# Mutational Analysis of a Nanobody Interface on an Anti-Sigma Factor Antagonist

## The target surface and the starting nanobody

The surface covered by the nanobody was a largely greasy patch on the anti-sigma factor antagonist from Cytophagales, formed by two helical stretches and a short loop. Proteins of this family typically act by binding an anti-sigma factor, which frees the sigma factor it holds. All structures and binding effects described here were computed, and none was measured in an experiment.

The target sequence was: MVEISTKEEADYCLIEVNGEVDASSSIELDDAIKAALEKKLNLLIDLQKLDYISSAGLGVFISYLEEFKENERKMILFGLQPKVREVFEILGLQHIIKMVDTKSEGIDAV

The starting nanobody sequence was: EVQLVESGGGLVQAGGSLRLSCVASGISIGGSINAWYRQPPGNERDWVATIVGKITIYADSVKGRFTVSRDNAKNTLYLQMNSLEPEDTATYYCWDLESQIWGQGTLVTVSS

The predicted pose of the binder on its target:
Amino acid sequence: MVEISTKEEADYCLIEVNGEVDASSSIELDDAIKAALEKKLNLLIDLQKLDYISSAGLGVFISYLEEFKENERKMILFGLQPKVREVFEILGLQHIIKMVDTKSEGIDAV
Amino acid sequence: EVQLVESGGGLVQAGGSLRLSCVASGISIGGSINAWYRQPPGNERDWVATIVGKITIYADSVKGRFTVSRDNAKNTLYLQMNSLEPEDTATYYCWDLESQIWGQGTLVTVSS
């Protein structure tokens, strides 16, 4: 079960993810990211309450990297819990996805 | 039962090439994320490459020399290693995100 909320700010869109992102719920995450990109906003994704992520969920983040770069917009993740962060790191994703610890660090990176 | 089995390792001279294979059984790797790691003698496992769908990413130390690919019909992950250097000597492991299983490893020794 996932709860996703979106807030637009002046310089960025904030997506908050609460719960678990699996194959079915990854569609909701995909829709939210696509909407931000269509509005040409930089994107901050709050993962502080993300408890689990499947390969489908990780694939969503990865699938947008080139498109954000091509549109000269940033997608920045923050607040990964240790066990979820471990999954990102074992795949080397910290080398291609901008991940920071806090929202303020994410805003600074926009 | 889910298994990943690496093969293709061996002894090669510096400047040479090897292709490693990782055959999956019990799962389909085509819908997953896969990675290659290597463990040099007496050291920790180091990330080498990751493949997600059509996207591949590489550690800086192997970029331009190594290529990861997948053949979904054969349920097999590949690592093509060109221009090998002695520093590439390691046991190479494949890993699958969905099953969270490591293979047993295949040893690559690059002689100077």
């Amino acid at each position: 079960m996932v709860e996703i909320s979106t807030k637009e700010e002046a310089d960025y869109c904030l997506i908050e993810v609460n719960g678990e992102v699996d194959a079915s719920s990854s569609i909701e995450l995909d829709d939210a990211i696509k909407a931000a990109l269509e509005k040409k906003l930089n994107l901050l994704i709050d993962l502080q309450k993300l408890d689990y992520i499947s390969s489908a969920g990780l694939g969503v983040f990865i699938s947008y990297l080139e498109e954000f770069k091509e549109n000269e917009r940033k997608m920045i993740l923050f607040g990964l819990q240790p066990k979820v962060r471990e999954v990102f790191e074992i795949l080397g994703l910290q080398h291609i996805i901008k991940m920071v610890d806090t929202k303020s660090e994410g805003i600074d990176a926009v | 039962e889910v298994q990943l089995v690496e093969s293709g390792g061996g002894l090669v001279q510096a400047g040479g090439s090897l292709r490693l294979s990782c055959v999956a059984s019990g799962i389909s790797i085509g819908g997953s994320i896969n990675a290659w790691y290597r463990q040099p003698p007496g050291n920790e496992r180091d990330w080498v490459a990751t493949i997600v769908g059509k996207i591949t990413i590489y550690a800086d130390s192997v970029k331009g020399r190594f290529t990861v690919s997948r053949d979904n019909a054969k349920n097999t992950l590949y690592l093509q290693m060109n221009s090998l250097e002695p520093e590439d000597t390691a046991t190479y492991y494949c890993w699958d995100l969905e099953s969270q299983i490591w293979g047993q490893g295949t040893l690559v020794t690059v002689s100077s």

Residues are numbered sequentially along each chain, not by an antibody scheme.

On the target, Ser55, Leu58, Gly59, Ile62 and Leu65 lined one helical face. A second segment ran from Glu89 to Ile96, with Gly92 in a loop. Leucine and isoleucine dominated, while Ser55 offered a polar group among them.

In the starting model, binder Ile33 in CDR1 sat against target Ser55, Leu58 and Leu91. In CDR2, binder Val52 and Ile55 both met target Ile62, Ile57 met Ile96, and Thr50 hydrogen-bonded to the backbone of Leu91. In CDR3, binder Trp95 lay on Ile90 and Leu91, and Leu97 lay on Ser55. Three framework residues completed the interface: Tyr37 and Trp47 hydrogen-bonded to the backbones of target Ile90 and Leu91 respectively, and Trp102 rested on Ile90. This nanobody was the first reference; each mutant below was compared with the reference current at that point.

## p.Ile33Arg

For the p.Ile33Arg variant, predicted affinity for the target relative to the reference fell. Ile33 had filled a CDR1 position against target Ser55, Leu58 and Leu91. The model did not settle on a reliable placement for Arg33, so its new contacts could not be described. A likely reason is that a charged side chain suited these mostly hydrophobic neighbours poorly. The reference was unchanged.

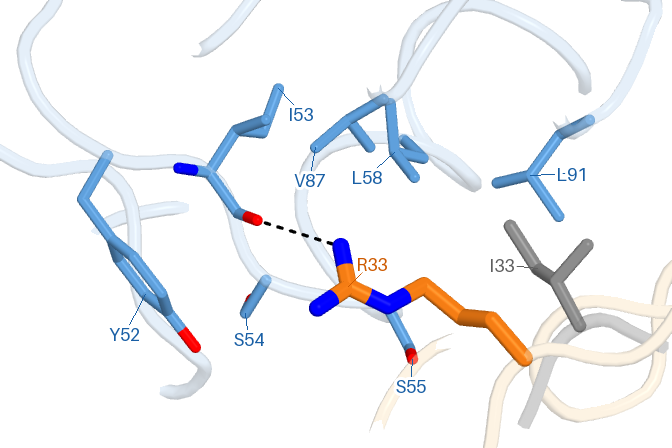
Close-up of p.Ile33Arg, with the old side chain in gray, the new one in orange and target residues, including Ser55, Leu58 and Leu91, in blue. Each close-up shows one of several predicted models, with close polar atoms joined by dashes; only those that persist from model to model count as bonds in the text.

## p.Gly31Ser and p.Leu97Ile

Introducing p.Gly31Ser and p.Leu97Ile into the binder was predicted to keep its affinity for the target about the same. In CDR1, residue 31 grazed target Ser55 both before and after the change. In CDR3, Leu97 had rested on Ser55, whereas Ile97 made only light contact with Ser55, Leu58, Val87 and Leu91. Leucine and isoleucine are similar in size and polarity, which may explain the small effect. Neither mutation was carried forward.

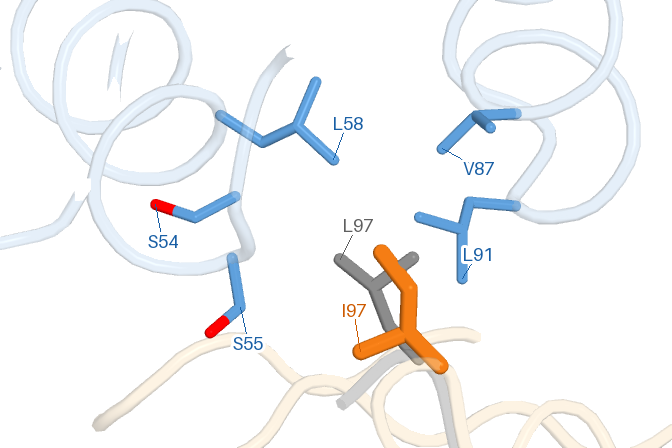
Close-up of p.Leu97Ile, with target residues Ser55, Leu58, Val87 and Leu91 among those drawn.

## p.Ile55Val

When it came to p.Ile55Val, predicted binding to the target stayed about where it was. Both the original CDR2 isoleucine and the slightly smaller valine lay against target Ile62. The preserved hydrophobic contact plausibly accounted for the level result. The starting nanobody remained the reference, with Ile55 in place.

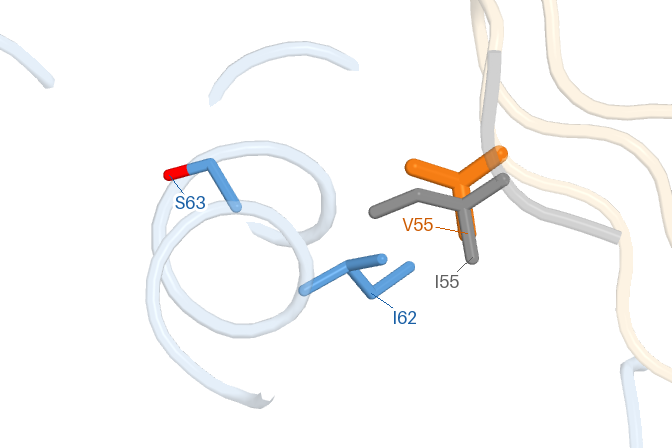
Close-up of p.Ile55Val, with target residues Ile62 and Ser63 drawn.

## p.Ser28Asn, p.Ile33Met and p.Ile55Val

For the variant combining p.Ser28Asn, p.Ile33Met and p.Ile55Val, predicted affinity for the target relative to the reference rose. Residue 28, in CDR1, had no steady target contact as serine or asparagine. Met33 kept the contacts of Ile33 with target Ser55, Leu58 and Leu91, and Val55 stayed on Ile62. Elsewhere, binder Trp47 lost its hydrogen bond to the backbone of Leu91. The contacts therefore did not explain the gain, and it could not be assigned to one mutation. All three were carried into the new reference.

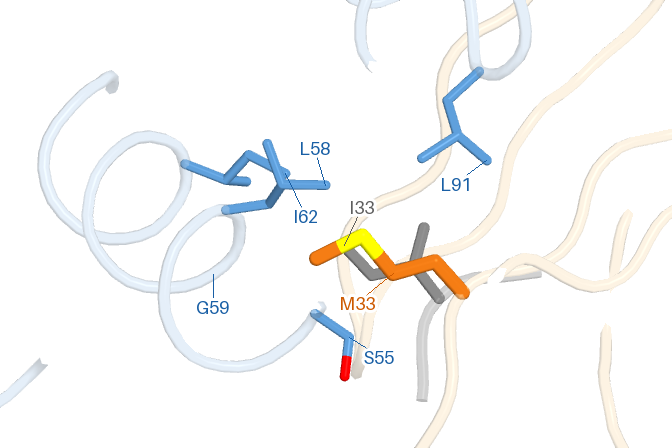
Close-up of p.Ile33Met, with target residues Ser55, Leu58, Gly59, Ile62 and Leu91 drawn.

## p.Met33Ile and p.Val52Ser

Introducing p.Met33Ile and p.Val52Ser into the binder was predicted to raise its affinity for the target by a large margin. The first mutation restored the original CDR1 isoleucine, which again met target Ser55, Leu58 and Leu91. In CDR2, Ser52 kept the contact of Val52 with Ile62 despite being more polar. Trp47 regained its hydrogen bond to the backbone of Leu91 and also reached Ile96, while binder Lys63 came near target Lys69, a pairing of like charges. The recovered Trp47 bond may have contributed, but the two mutations were not separated. Both entered the reference, alongside Asn28 and Val55.

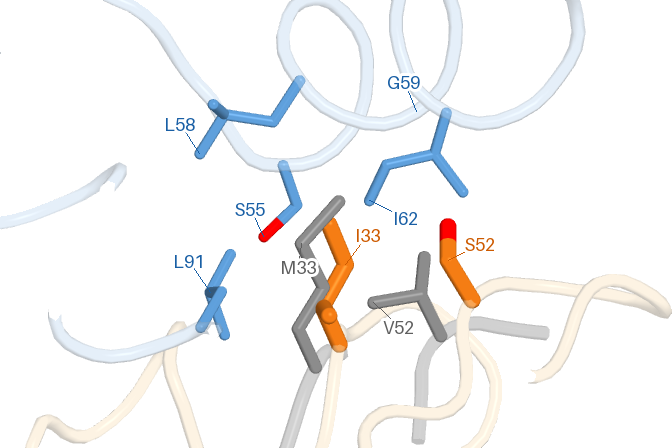
Close-up of p.Met33Ile and p.Val52Ser, with target residues Ser55, Leu58, Gly59, Ile62 and Leu91 drawn.

## p.Ser32Gln

When it came to p.Ser32Gln, predicted binding to the target got worse. Residue 32 sat in CDR1 at the margin of the contact, and both the short serine and the longer glutamine only brushed target Ser55. The close approach of binder Lys63 to target Lys69 disappeared, yet losing a like-charge pairing would not normally be expected to weaken binding. The contacts left the decline unexplained. Ser32 was retained.

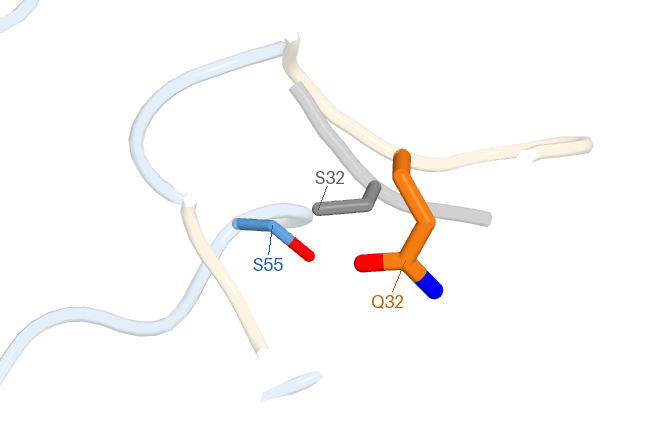
Close-up of p.Ser32Gln, with target residue Ser55 drawn.

## p.Ile57Asp, p.Tyr58Met and p.Leu97Phe

For the variant carrying p.Ile57Asp, p.Tyr58Met and p.Leu97Phe, predicted affinity for the target relative to the reference fell sharply. Before the change, CDR2 residue Ile57 lightly touched target Leu65, Leu91, Leu93 and Ile96, Tyr58 grazed Ile96, and Leu97 in CDR3 lay on Ser55. None of the three replacements had a trustworthy modelled position. Placing a charged aspartate near such hydrophobic residues may have been unfavourable, but the separate contributions remained unknown. All three mutations were left out of the reference.

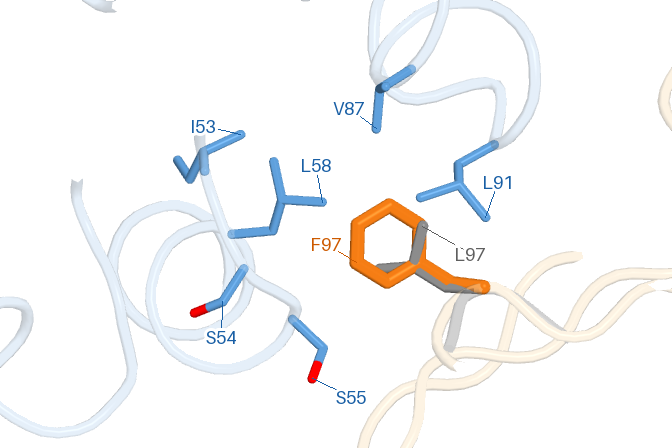
Close-up of p.Leu97Phe, with target residues Ser55, Leu58, Val87 and Leu91 among those drawn.

## p.Leu97Asp

Introducing p.Leu97Asp into the binder was predicted to raise its affinity for the target. Leu97 had only lain against target Ser55; Asp97 hydrogen-bonded to that serine and also touched Leu91. The backbone of binder Glu98 gained a hydrogen bond to Ser55, and Ile33 extended to Ile62, although Trp95 lost its contact with Leu91. A plausible reason for the gain is that the polar aspartate matched the polar serine better than leucine did. As the only mutation in this mutant, p.Leu97Asp accounted for the predicted improvement and joined the reference.

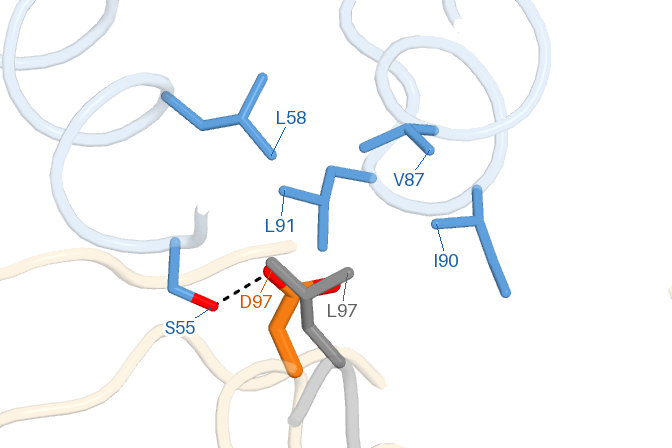
Close-up of p.Leu97Asp, with target residues Ser55, Leu58, Val87, Ile90 and Leu91 drawn.

## p.Ser52Ala and p.Asp97Gln

When it came to p.Ser52Ala with p.Asp97Gln, predicted binding to the target got far worse. Ala52 remained on target Ile62, as Ser52 had been. Gln97 touched Leu58 and Leu91 but lacked the hydrogen bond that Asp97 had made to Ser55. The Glu98 backbone bond to Ser55 and the contact of Ile33 with Ile62 were also lost. Poorer polar pairing at Ser55 offered a possible reason, though the contribution of Ala52 was not isolated. The reference kept Ser52 and Asp97.

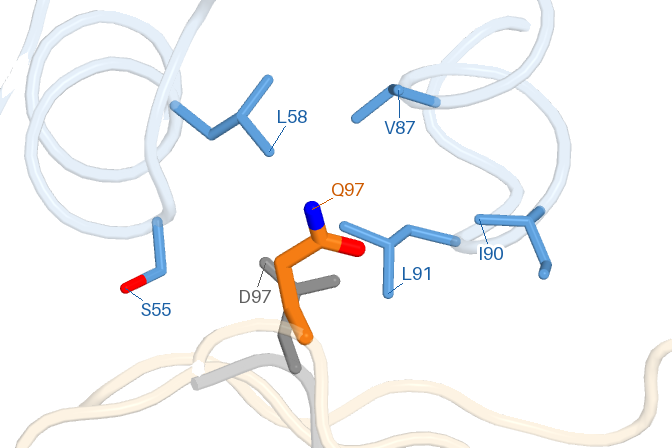
Close-up of p.Asp97Gln, with target residues Ser55, Leu58, Val87, Ile90 and Leu91 drawn.

## p.Ile57Leu and p.Asp97Asn

For the p.Ile57Leu and p.Asp97Asn variant, predicted affinity for the target relative to the reference stayed about level. Leu57 kept the CDR2 contact with target Ile96 and added Leu65. Asn97 preserved both the hydrogen bond to Ser55 and the contact with Leu91, although the Glu98 backbone bond disappeared. Conserved hydrophobicity at 57 and polarity at 97 were consistent with this result, but opposing effects could have cancelled. Neither mutation was adopted.

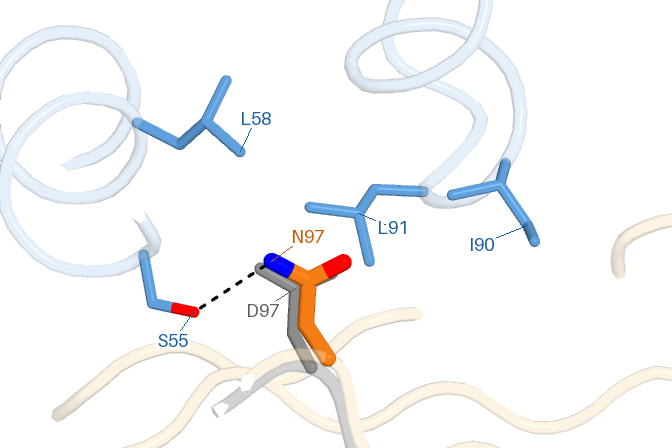
Close-up of p.Asp97Asn, with target residues Ser55, Leu58, Ile90 and Leu91 drawn.

## p.Val55Thr and p.Glu98Asp

Introducing p.Val55Thr and p.Glu98Asp into the binder was predicted to keep its affinity for the target about the same. Thr55 stayed against target Ile62 in place of Val55. In CDR3, Glu98 had hydrogen-bonded to Ser55 through its backbone, whereas Asp98 did so through its side chain. Retention of both contact sites probably helped to limit the effect. The reference remained as it was.

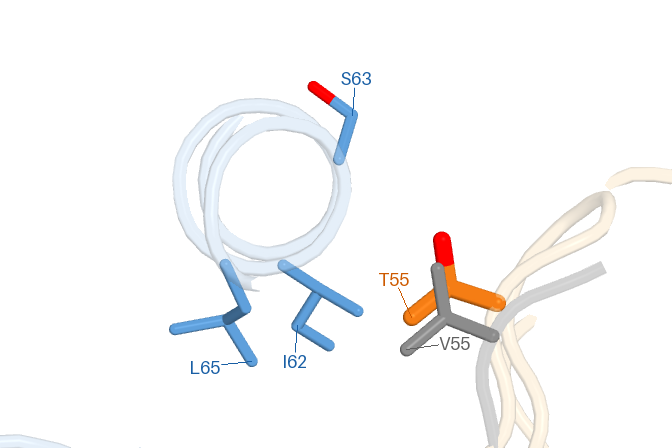
Close-up of p.Val55Thr, with target residues Ile62, Ser63 and Leu65 drawn.

## p.Thr56Lys

When it came to p.Thr56Lys, predicted binding to the target stayed about where it was. Neither the threonine nor the longer, positively charged lysine at this CDR2 position made a steady contact with the target. That absence of contact was the likeliest reason for the small effect. Thr56 stayed in the reference.

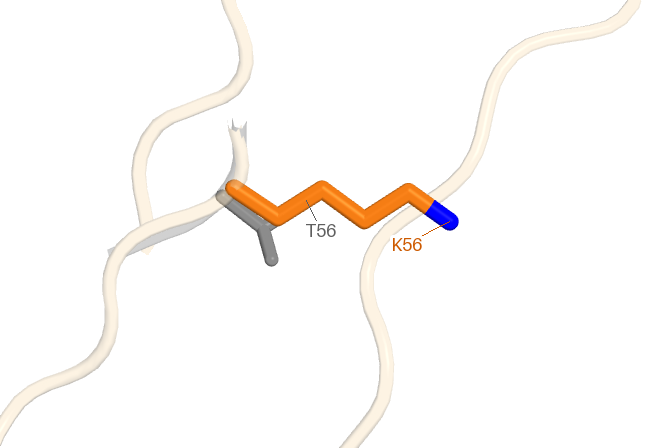
Close-up of p.Thr56Lys, with no target residue near enough to be drawn.

## p.Ser52Ala and p.Asp97Phe

For the p.Ser52Ala and p.Asp97Phe variant, predicted affinity for the target relative to the reference fell by a large margin. Ala52 still met target Ile62. Phe97 touched Ser54, Ser55, Leu58 and Val87, but the hydrogen bond from residue 97 to Ser55 was gone, as was the one from the Glu98 backbone. Binder Trp95 regained Leu91 and Glu98 lay on Ser55, while Ile33 lost Ile62. The added contact evidently did not compensate in the prediction, perhaps because phenylalanine could not replace the polar interaction. Neither mutation was kept, and their effects were not separated.

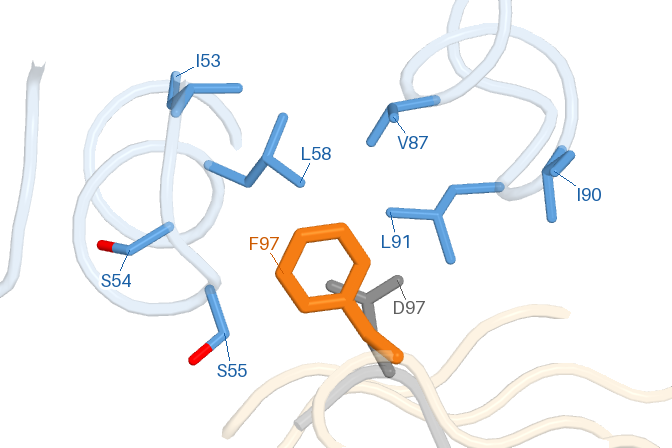
Close-up of p.Asp97Phe, with target residues Ser54, Ser55, Leu58, Val87 and Leu91 among those drawn.

## p.Ile33Arg in the current reference

Introducing p.Ile33Arg into the binder, now with Asp97 present, was predicted to lower its affinity for the target greatly. Ile33 had met target Ser55, Leu58, Ile62 and Leu91. Arg33 had a defined placement this time: it hydrogen-bonded to both the side chain and the backbone of Ser55 and touched Ile62 and Leu91, but it lost Leu58. The Glu98 backbone bond to Ser55 also vanished. The new hydrogen bonds probably did not offset the cost of placing a charge among hydrophobic side chains. Ile33 was retained.

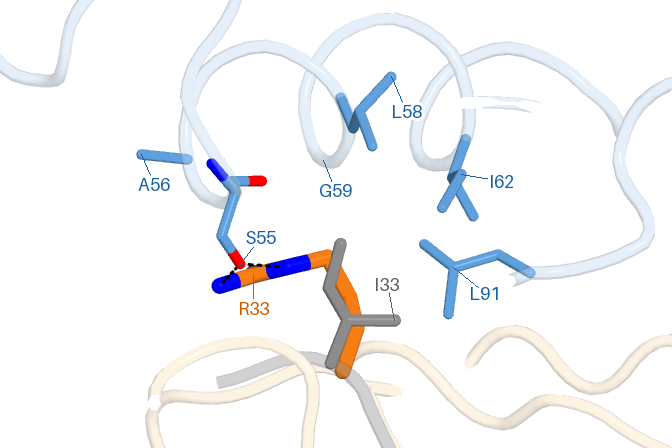
Close-up of p.Ile33Arg, with target residues Ser55, Leu58, Ile62 and Leu91 among those drawn.

## p.Thr50Leu, p.Ile57Met and p.Asp97Phe

When it came to p.Thr50Leu, p.Ile57Met and p.Asp97Phe together, predicted binding to the target got far worse. In the reference, Thr50 hydrogen-bonded to the backbone of target Leu91, Ile57 lay on Ile96, and Asp97 hydrogen-bonded to Ser55. No replacement could be placed reliably. Leucine and phenylalanine have no side-chain groups able to make the former hydrogen bonds, which may have contributed, but no single mutation could be blamed. The reference was unchanged.

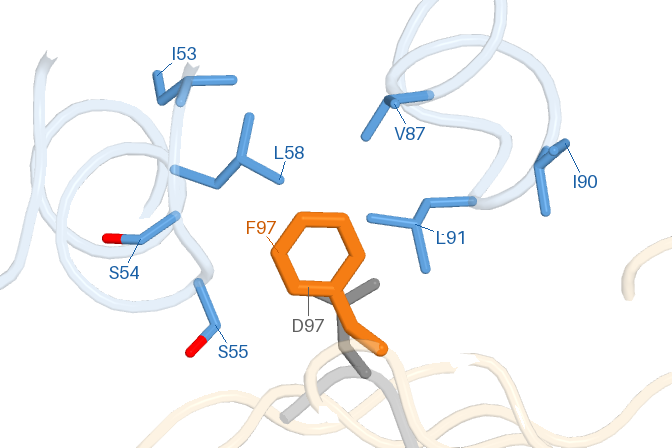
Close-up of p.Asp97Phe, with target residues Ser55, Leu58, Val87, Ile90 and Leu91 among those drawn.

## p.Ser52Tyr and p.Asp97Gln

For the p.Ser52Tyr and p.Asp97Gln variant, predicted affinity for the target relative to the reference fell steeply. The larger Tyr52 kept target Ile62 and added Gly59. Gln97 touched Ser55, Leu58 and Leu91 without the hydrogen bond made by Asp97, and the Glu98 backbone bond was lost as well. The missing polar interactions at Ser55 may have outweighed the wider contact, although the two mutations were not tested apart. Neither was carried forward.

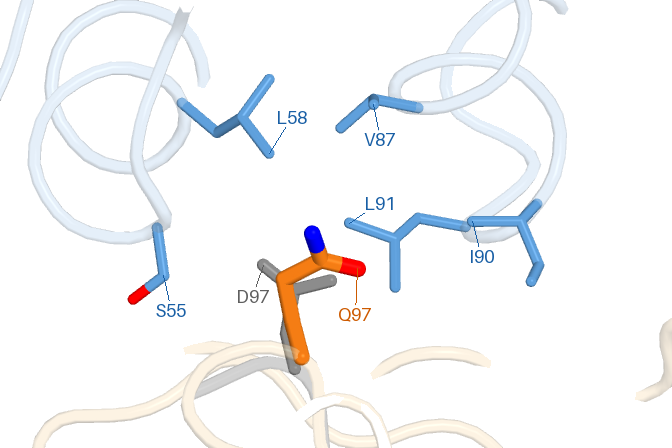
Close-up of p.Asp97Gln, with target residues Ser55, Leu58, Val87, Ile90 and Leu91 drawn.

## p.Ser52Phe and p.Val55Thr

Introducing p.Ser52Phe and p.Val55Thr into the binder was predicted to lower its affinity for the target severely. Phe52 met target Gly59 as well as Ile62, and Thr55 remained on Ile62. The Glu98 backbone bond to Ser55 was lost, but the same loss had accompanied a level result in the p.Ile57Leu and p.Asp97Asn mutant. The bulk of phenylalanine at 52 was a possible cause, not an isolated one. Ser52 and Val55 stayed in place.

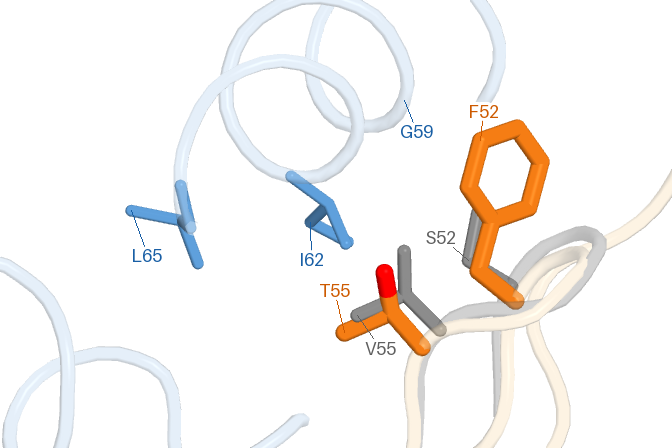
Close-up of p.Ser52Phe and p.Val55Thr, with target residues Gly59, Ile62 and Leu65 drawn.

## The final design

The best design overall was the reference established by p.Leu97Asp. It differed from the starting nanobody by p.Ser28Asn, p.Val52Ser, p.Ile55Val and p.Leu97Asp, and its predicted affinity was far higher than that of the start.

The final nanobody sequence was: EVQLVESGGGLVQAGGSLRLSCVASGINIGGSINAWYRQPPGNERDWVATISGKVTIYADSVKGRFTVSRDNAKNTLYLQMNSLEPEDTATYYCWDDESQIWGQGTLVTVSS

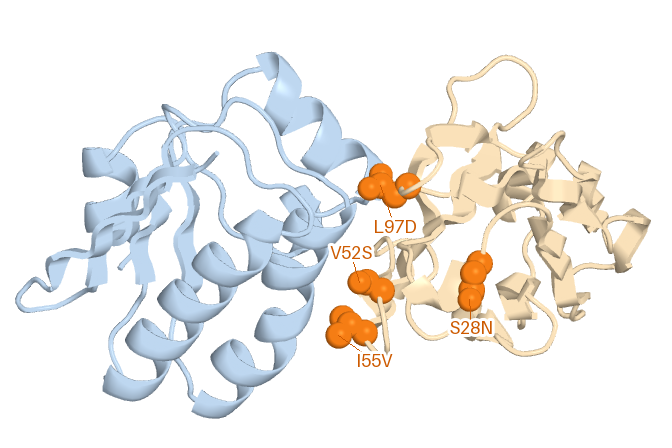
The whole final complex, with the target in pale blue, the binder in pale orange and the side chains that differ from the start shown as orange spheres.

## What this target wants from a binder

The predictions favoured a hydrophobic core with a polar contact at target Ser55. At binder position 33, isoleucine suited the pocket bounded by Ser55, Leu58, Ile62 and Leu91. Methionine occurred in one improved combination, while arginine was unfavourable in both backgrounds, even when it formed hydrogen bonds.

Position 97 favoured a short polar side chain that could hydrogen-bond to Ser55. Aspartate was better than leucine in a direct comparison, and asparagine was tolerated alongside p.Ile57Leu. Glutamine and phenylalanine appeared only in much weaker combinations, so they are best avoided, with the caution that neither was tested alone.

At position 52, serine belonged to the strongest designs, but its benefit was never separated from that of p.Met33Ile. Alanine, tyrosine and phenylalanine all accompanied large predicted losses in combinations, which argues for keeping serine without proving each substitution harmful. Position 55 was more permissive: valine matched isoleucine, and threonine was tolerated in one pair, all against target Ile62.

An aliphatic residue at 57 suited the area around target Ile96; isoleucine was retained and leucine was tolerated in a pair. Aspartate and methionine there occurred only in poor combinations. Position 32 favoured serine over glutamine, for reasons the contacts did not reveal, and position 56 had little influence when changed to lysine. The role of Asn28, which touched nothing steadily, remained unresolved.

Tyr37, Trp47, Trp95 and Trp102 supplied aromatic contacts along target Ile90 and Leu91, with Trp47 reaching Gly92 and His95. They were never mutated, so their importance rests on the modelled contacts alone. Thr50, which hydrogen-bonded to the backbone of Leu91, was changed only within a poor triple mutant. The predictions therefore favour preserving this framework, keeping charge away from the hydrophobic core, and not trading the polar contact at Ser55 for additional bulk.